# Substitutions in a nanobody against a viral RNA polymerase

The target is DNA-directed RNA polymerase from Virus NIOZ-UU159.

Target sequence: MESKANKIISDNDIYKKLNESKVSKPIMTKYEFNQIISQRATMLAHGAVPFVEFDNKEIKNNMELRKIAIKELKEGKLPFIVKRPLPNNKYDLYRVRDLDLVAIQYMF

Starting nanobody, numbered sequentially along the chain: QVQLVETGGGLVQPGGSLRLSCTASGFTFSDYTMYWVRQAPGKGLEWLSGIGGRSGITSYARSVKGRFTISRDNAKNTLYLQMNSLQPDDTAVYFCVKWFGDDEDEPGIAYWGQGTQVTVSS

Co-folded model of the target and the binder:
């Protein structure tokens, strides 16, 4: 079983990778959208404070939590980071707020 | 699936201390690097500290080095942040983060807990 504890974990390395020129296009994919919304809706269900304003009457069930997460995404309020694998064990890192939503608008 | 739950936040006076905990489930905790990050009102995200899975190798941002101590208990699937000498500028929502696996070939996001509020105020 291979060890997975071999990364450099410095915050400087994270900021450097986030600020590098990207190989891939800065357009959010369907897969990334689903992971972001699923994870954020779960956080909200466990008591996370929303980053956006909403009417408390709108919270009726889990579908309302999804609506809140999508609003947070559309307003650029989600602080999350996406890893996008590239060939040869390389990857791009993106701040979610820096990804263009054009390809996943139909999923709102 | 992956779940991270932060606890231990609260209100504290300047110079005080708090210990944050993050309970993890849905993955092999000891295999993954974990981070603490925070977001203060009106500010961007700040990555504070990281700790390797089995190695226990740690790293700290300059702003917290010497005041904060990251640790983990792999038997309890729990990540910790001991925060000492707290100041008003440390007021923020604190998140634990599961970083990406080295062997993962799929696009994805780092997994975040729901956050816990820390308020440092007289």
């Amino acid at each position: 079983m291979e060890s997975k504890a071999n990364k450099i974990i410095s915050d400087n390395d994270i900021y450097k990778k986030l600020n590098e020129s990207k190989v891939s296009k800065p357009i959010m994919t369907k897969y990334e959208f689903n992971q972001i919304i699923s994870q954020r809706a779960t956080m909200l269900a466990h008591g996370a404070v929303p980053f956006v304003e909403f009417d408390n009457k709108e919270i009726k069930n889990n579908m309302e939590l999804r609506k809140i997460a999508i609003k947070e995404l559309k307003e650029g309020k989600l602080p999350f980071i996406v890893k996008r694998p590239l060939p040869n064990n390389k990857y791009d890192l993106y701040r979610v707020r820096d990804l263009d939503l054009v390809a996943i608008q139909y999923m709102f | 699936q992956v779940q991270l739950v932060e606890t231990g936040g609260g209100l504290v006076q300047p110079g005080g201390s708090l210990r944050l905990s993050c309970t993890a489930s849905g993955f092999t905790f000891s295999d993954y690097t974990m981070y603490w990050v925070r977001q203060a009102p009106g500010k961007g995200l700040e990555w504070l500290s990281g700790i390797g899975g089995r190695s226990g190798i740690t790293s700290y941002a300059r702003s917290v080095k010497g005041r904060f101590t990251i640790s983990r208990d792999n038997a309890k699937n729990t990540l910790y942040l001991q925060m000492n000498s707290l100041q008003p500028d440390d007021t923020a929502v604190y998140f634990c983060v599961k970083w990406f696996g080295d062997d993962e070939d799929e696009p994805g996001i780092a997994y975040w807990g729901q956050g816990t509020q820390v308020t440092v105020s007289s």

Every structure and effect on binding described here is a computational prediction, not a measurement.

## Design 1: F100->I + G108->I

The starting nanobody is the first parent. In its CDR3 loop, F100 rests against target K83 and L93, while G108 forms a backbone hydrogen bond with target K83. Changing both to isoleucine is predicted to be highly damaging.

No reliable binding pose emerges. Isoleucine may fit poorly at either site, but the two effects cannot be separated.

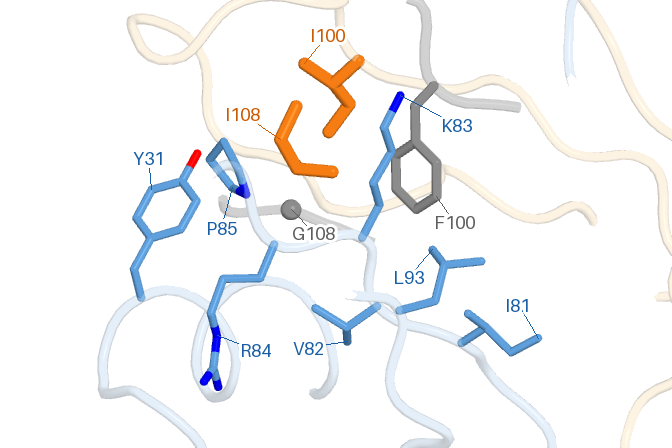
F100->I and G108->I near target I81, K83 and L93, with old side chains in gray, new ones in orange and target residues in blue. These views use one predicted model apiece and draw its polar contacts as dashes; the description keeps to bonds found in a majority of the models.

## Design 2: I57->S + W99->L + E106->G

Nanobody W99 lies against target I14 and L93, whereas E106 only grazes target P85 and I57, in CDR2, has no consistent partner. This design is predicted to bind more weakly than the parent.

Its placement is uncertain. Shrinking W99 is a plausible cause, since it alone of the three makes substantial contact.

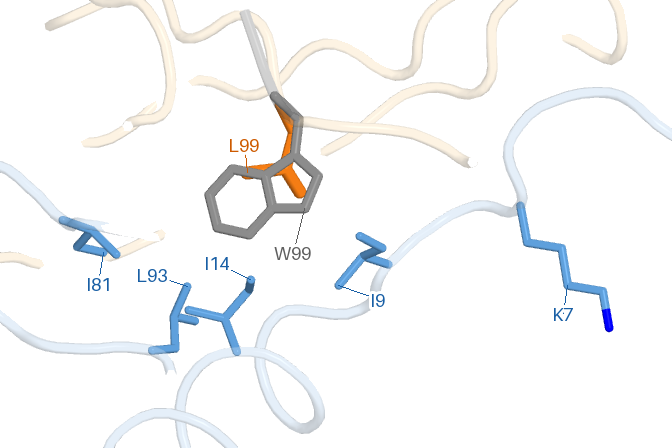
W99->L beside target I9, I14 and L93.

## Design 3: G52->I + F100->L

Isoleucine replaces G52, a CDR2 residue without lasting target contact, and leucine replaces the F100 ring that meets target K83 and L93. Together they are predicted to be severely damaging.

The complex cannot be modelled reliably. Lost ring packing may contribute, as may crowding where glycine has no side chain.

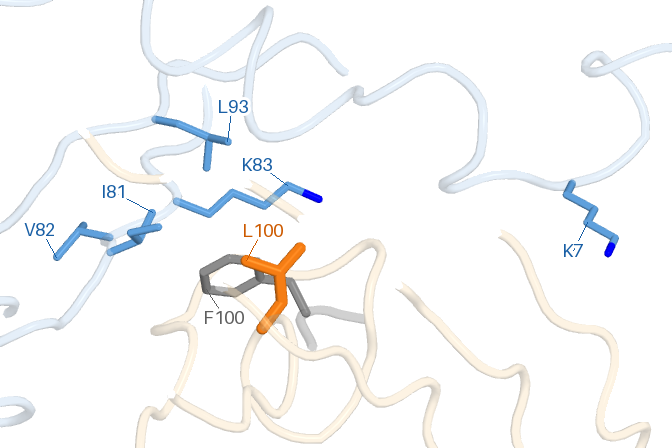
F100->L with target I81, K83 and L93.

## Design 4: I57->S + W99->L

This design changes the unengaged I57 and shrinks W99, the partner of target I14 and L93, while keeping nanobody E106. It is predicted to bind more weakly.

No dependable contacts can be assigned, but the comparison with design 2 shows that the loss does not require E106->G.

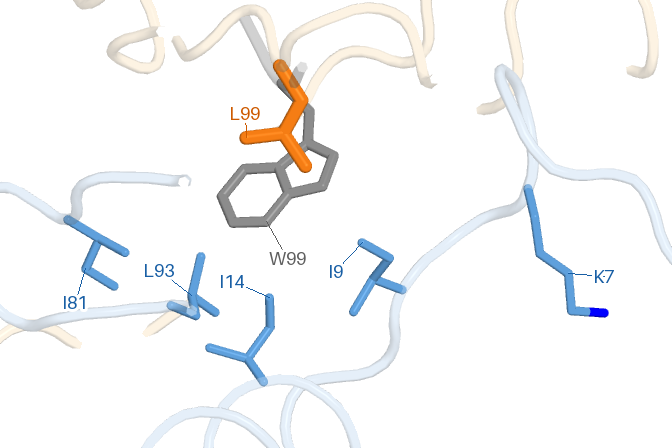
W99->L among target I14, I81 and L93.

## Design 5: G53->S + G101->A + D103->W

Nanobody G101 brushes target K83, while G53 in CDR2 and D103 in CDR3 lack stable partners. With all three enlarged, the design is predicted to bind much more weakly.

Its pose is unresolved, and the parent's sparse contacts here do not explain the loss. Added bulk might disturb the shape of either loop.

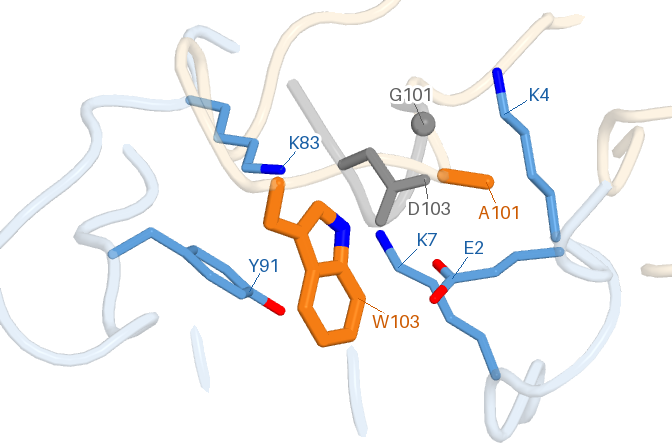
G101->A and D103->W, overlaid on the parent's pose, near target K7, K83 and Y91.

## Design 6: D31->Y + D103->H + P107->M

In CDR1, D31 skims target A5. In CDR3, D103 is unengaged and P107 sits against target Y31 and P85. The substitutions are predicted to be tolerated, with essentially unchanged binding, so the parent stays.

Nanobody M107 keeps proline's partners and also reaches target E32 and Q35. The H103 backbone hydrogen-bonds to target K83, and F100 picks up target I81, while the nanobody's new Y31 finds no steady partner. Extra contacts evidently need not improve a design.

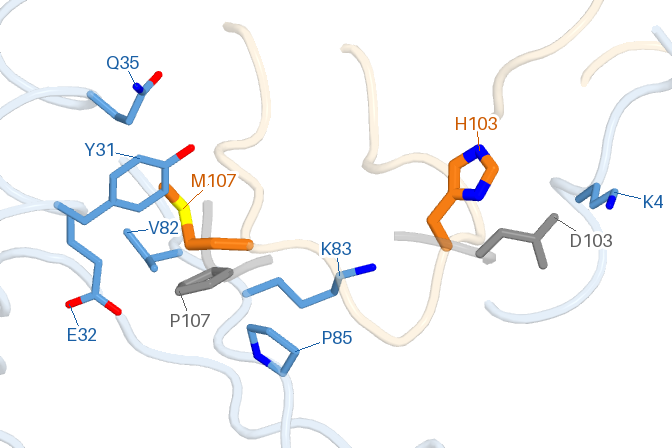
D103->H and P107->M with target Y31, E32, Q35, K83 and P85.

## Design 7: S30->I + F100->L

S30 in CDR1 makes no persistent contact, whereas F100 leans on target K83 and L93. Substituting both is predicted to be damaging.

There is no trustworthy pose to inspect. F100->L is shared with design 3, suggesting that leucine cannot stand in for the flat aromatic ring, although neither design isolates it.

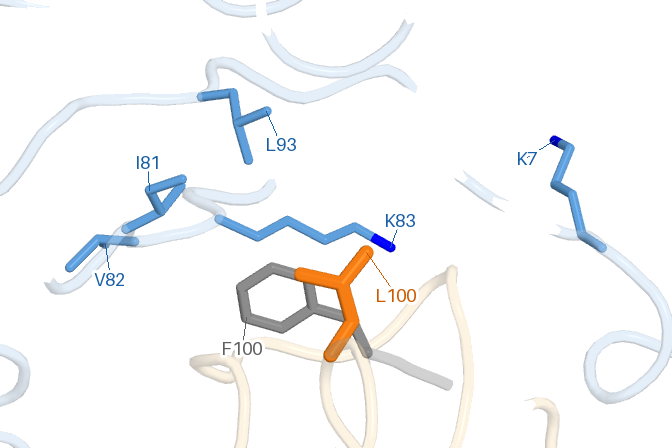
F100->L next to target K83 and L93.

## Design 8: W99->Q + P107->M

These CDR3 residues touch separate patches: W99 meets target I14 and L93, and P107 meets target Y31 and P85. The design is predicted to bind far more weakly.

Its binding geometry is uncertain. Because M107 is tolerated in design 6, suspicion falls on glutamine, a polar amide poorly matched to hydrophobic partners.

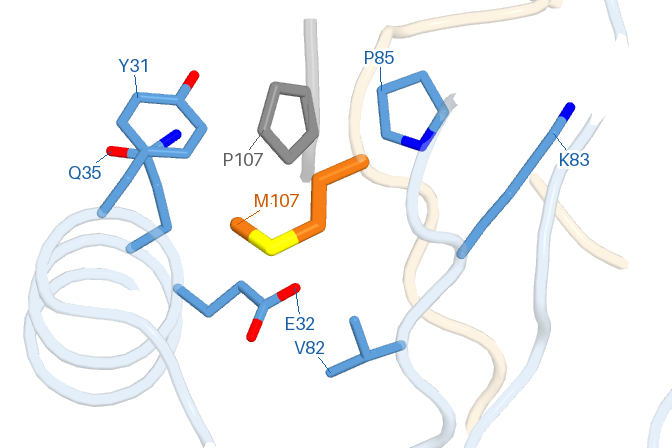
P107->M near target Y31, Q35 and P85.

## Design 9: W99->L + D102->Y + A110->G

Besides W99, which contacts target I14 and L93, this design changes D102, which grazes target N6, and A110, whose backbone hydrogen-bonds to target Q39 and I81. The combination is predicted to be very damaging.

No convincing pose is found. Glycine might loosen the bonded backbone, compounding any packing lost at position 99.

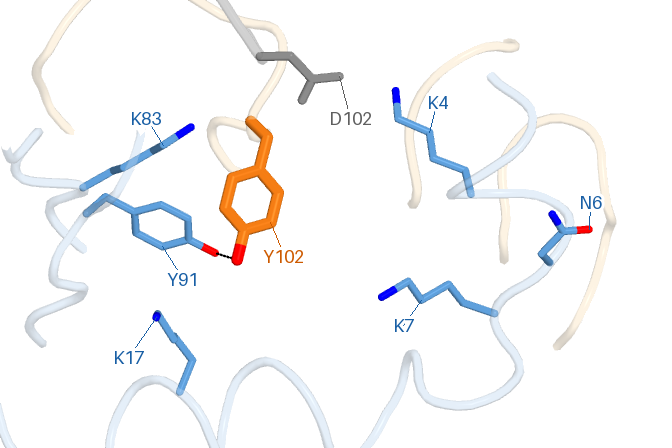
D102->Y with target K4, N6 and K7.

## Design 10: W99->L

Here only W99, the CDR3 residue against target I14 and L93, changes. The leucine variant is predicted to bind more weakly.

Although its contacts remain uncertain, this isolates the substitution. Hydrophobicity alone seems insufficient, and tryptophan's broad ring probably spans a surface that leucine cannot cover.

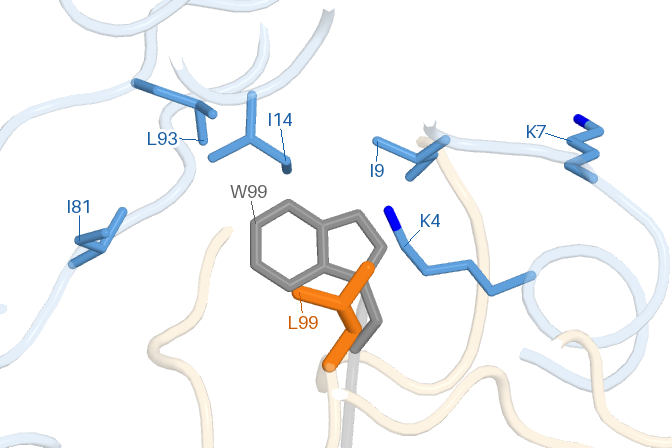
W99->L alongside target I9, I14, I81 and L93.

## Design 11: F100->L + D102->E + G108->I

In the parent, F100 touches target K83 and L93, D102 brushes target N6, and G108 pairs with the backbone of target K83. Replacing all three is predicted to be strongly damaging.

The pose is again unreliable. F100->L and G108->I both occur in earlier unfavorable combinations, and either could contribute.

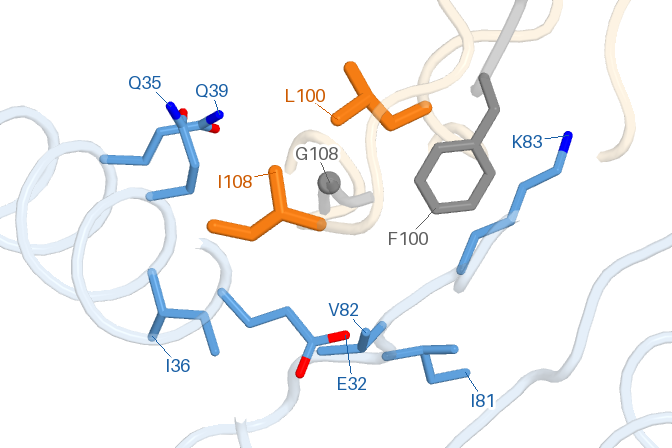
F100->L and G108->I near target Q35, I81, V82 and K83.

## Design 12: I57->S

Serine replaces I57, a hydrophobic CDR2 residue with no regular target contact. The design is predicted to bind more tightly and becomes the parent.

S57 only skims target I8, too little to explain the gain. A small polar residue may simply suit this loop better. In design 4, W99->L evidently masks the benefit, showing how a combination can hide a useful substitution.

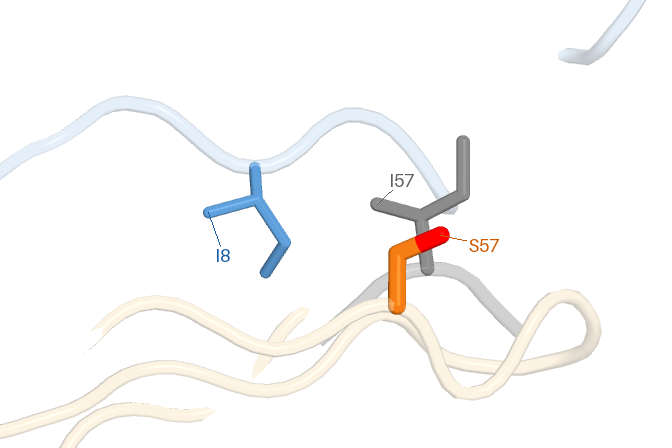
I57->S beside target I8.

## Design 13: D102->Y

In the new parent, CDR3 residue D102 lies against target K4. Tyrosine at this position is predicted to be damaging.

Y102 still touches K4, so the difference may be electrostatic: aspartate complements the target's lysine-rich N-terminal segment, whereas tyrosine is neutral.

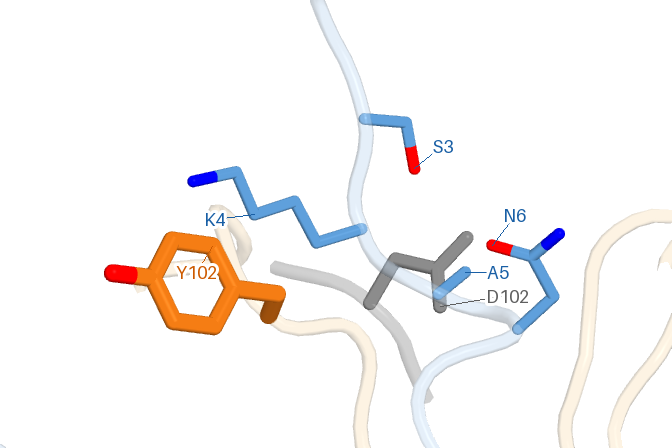
D102->Y with target S3, K4, A5 and N6.

## Design 14: Y35->A

Y35 in CDR1 hydrogen-bonds to the backbone of target I9 and presses against target I14. With alanine there, the nanobody is predicted to bind much more weakly.

No pose can be assigned with confidence. Alanine lacks both hydroxyl and ring, so it probably gives up the bond and the packing together.

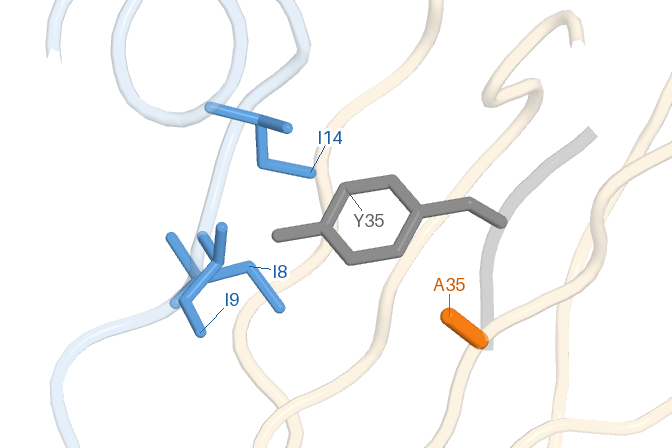
Y35->A near target I8, I9 and I14.

## Design 15: P107->N + Y111->K

Within CDR3, P107 contacts target Y31 and P85, and Y111 rests on target Q39. The pair of substitutions is predicted to be advantageous and joins I57->S in the parent.

N107 retains contact with target P85, while K111 only brushes target Q35 and Q39. These reduced contacts do not account for the improvement. Removing proline might relax the loop, but neither substitution is tested alone.

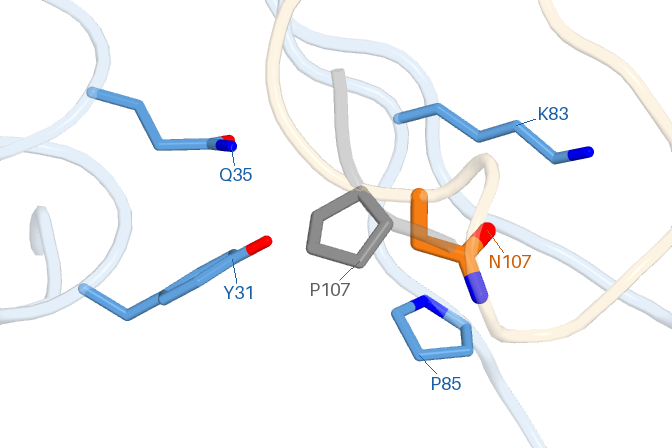
P107->N among target Y31, Q35, K83 and P85.

## Design 16: I109->F

I109 in CDR3 nestles among target Q35, I36, Q39 and V82, where a helix meets a strand. The phenylalanine design is predicted to bind more weakly.

F109 keeps the same partners, but two hydrogen bonds to the target backbone disappear: nanobody A110 to I81, and nanobody D102 to K4. The larger ring may push the loop out of position.

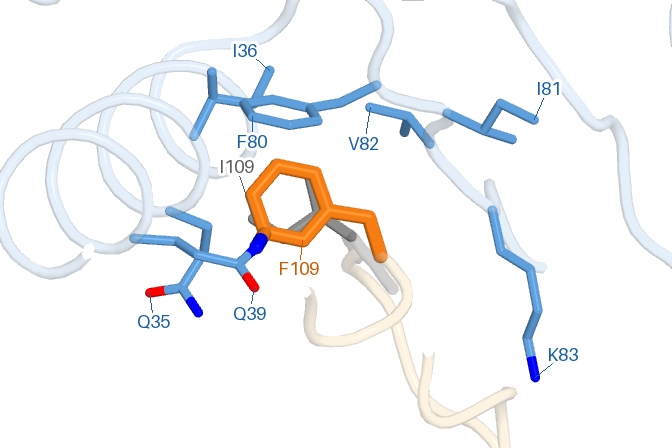
I109->F with target Q35, I36, Q39 and V82.

## Design 17: G101->E + G108->E + A110->L

Three small CDR3 residues grow. G101 grazes target K83, G108 pairs with its backbone, and the A110 backbone bonds to target Q39 and I81. This design is predicted to bind more tightly, and all three substitutions carry forward.

E108 and L110 keep their backbone pairing with target K83 and I81, respectively, and now pack against those residues too. E101 lightly touches target A5 and K83. Elsewhere, F100 gains target Y91, and N107 trades contact with target P85 for a hydrogen bond to target E32. In the framework, F95 loses contact with target M43, and W112 loses its backbone bond to target Q39.

Glutamate near lysine and leucine against isoleucine are plausible sources of the gain, though their separate contributions are unknown.

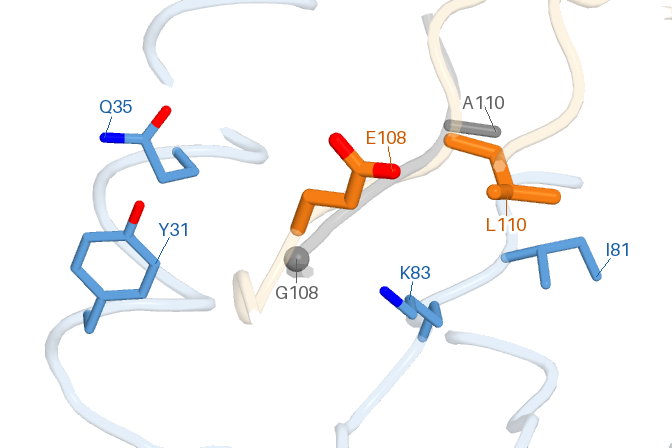
G108->E and A110->L beside target Y31, Q35, I81 and K83.

## Design 18: Y32->V + Y35->F + F100->L

In CDR1, Y32 skims target A5, while Y35 bonds to the target I9 backbone and touches target I14. F100 contacts target K83, Y91 and L93. These substitutions are predicted to be highly damaging.

V32 has no stable partner, F35 packs against target I9 and I14 without the hydrogen bond, and L100 retains only target K83. Nanobody S59 gains a bond to the target I9 backbone, but T33 loses one to that of target K7. The missing hydroxyl at 35 and reduced packing at 100 could both contribute.

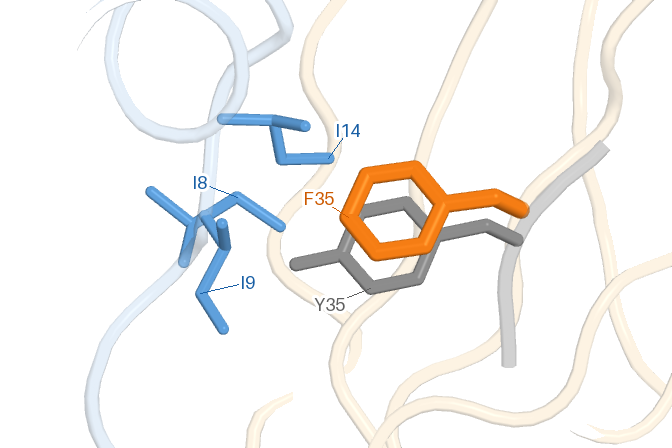
Y35->F next to target I8, I9 and I14.

## What the predictions favor

Design 17 is the best overall, carrying I57->S + G101->E + P107->N + G108->E + A110->L + Y111->K. It is predicted to bind far more tightly than the starting nanobody, and its interface is modelled with confidence.

Final sequence: QVQLVETGGGLVQPGGSLRLSCTASGFTFSDYTMYWVRQAPGKGLEWLSGIGGRSGSTSYARSVKGRFTISRDNAKNTLYLQMNSLQPDDTAVYFCVKWFEDDEDENEILKWGQGTQVTVSS

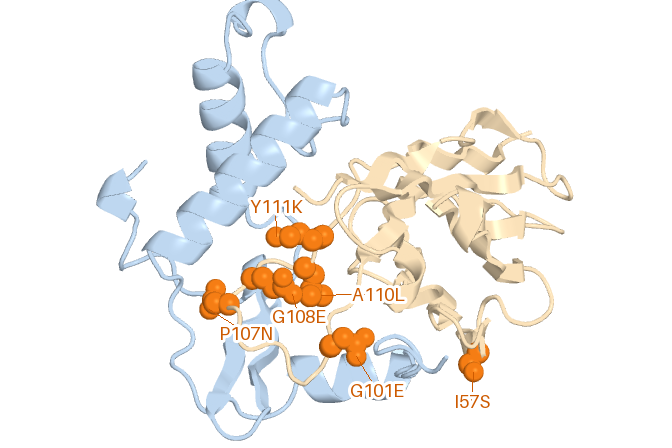
The final complex, with the target in pale blue, the nanobody in pale orange and side chains that differ from the start as orange spheres.

The predictions favor an aromatic core on the nanobody: Y35 bonded to the target I9 backbone, W99 against target I9 and I14, and F100 against target K83, Y91 and L93. Framework W47 and W112 extend this surface to target Y15 and F80, respectively, though neither is varied.

They also favor a CDR3 that pairs with the target strand at I81 and K83, with glutamate at 108, isoleucine at 109 and leucine at 110. Around it, the preferred residues are polar: a small S57, an acidic D102 that forms a salt bridge with target K7, and, within the combinations tried, E101, N107 and K111. Nanobody T33, G53 and S55 add hydrogen bonds to the target's A5 to K7 segment.

The substitutions to avoid, on these predictions, are those that shrink the aromatic residues at 35, 99 and probably 100, put a bulky ring at 109, or exchange the charge at 102 for tyrosine.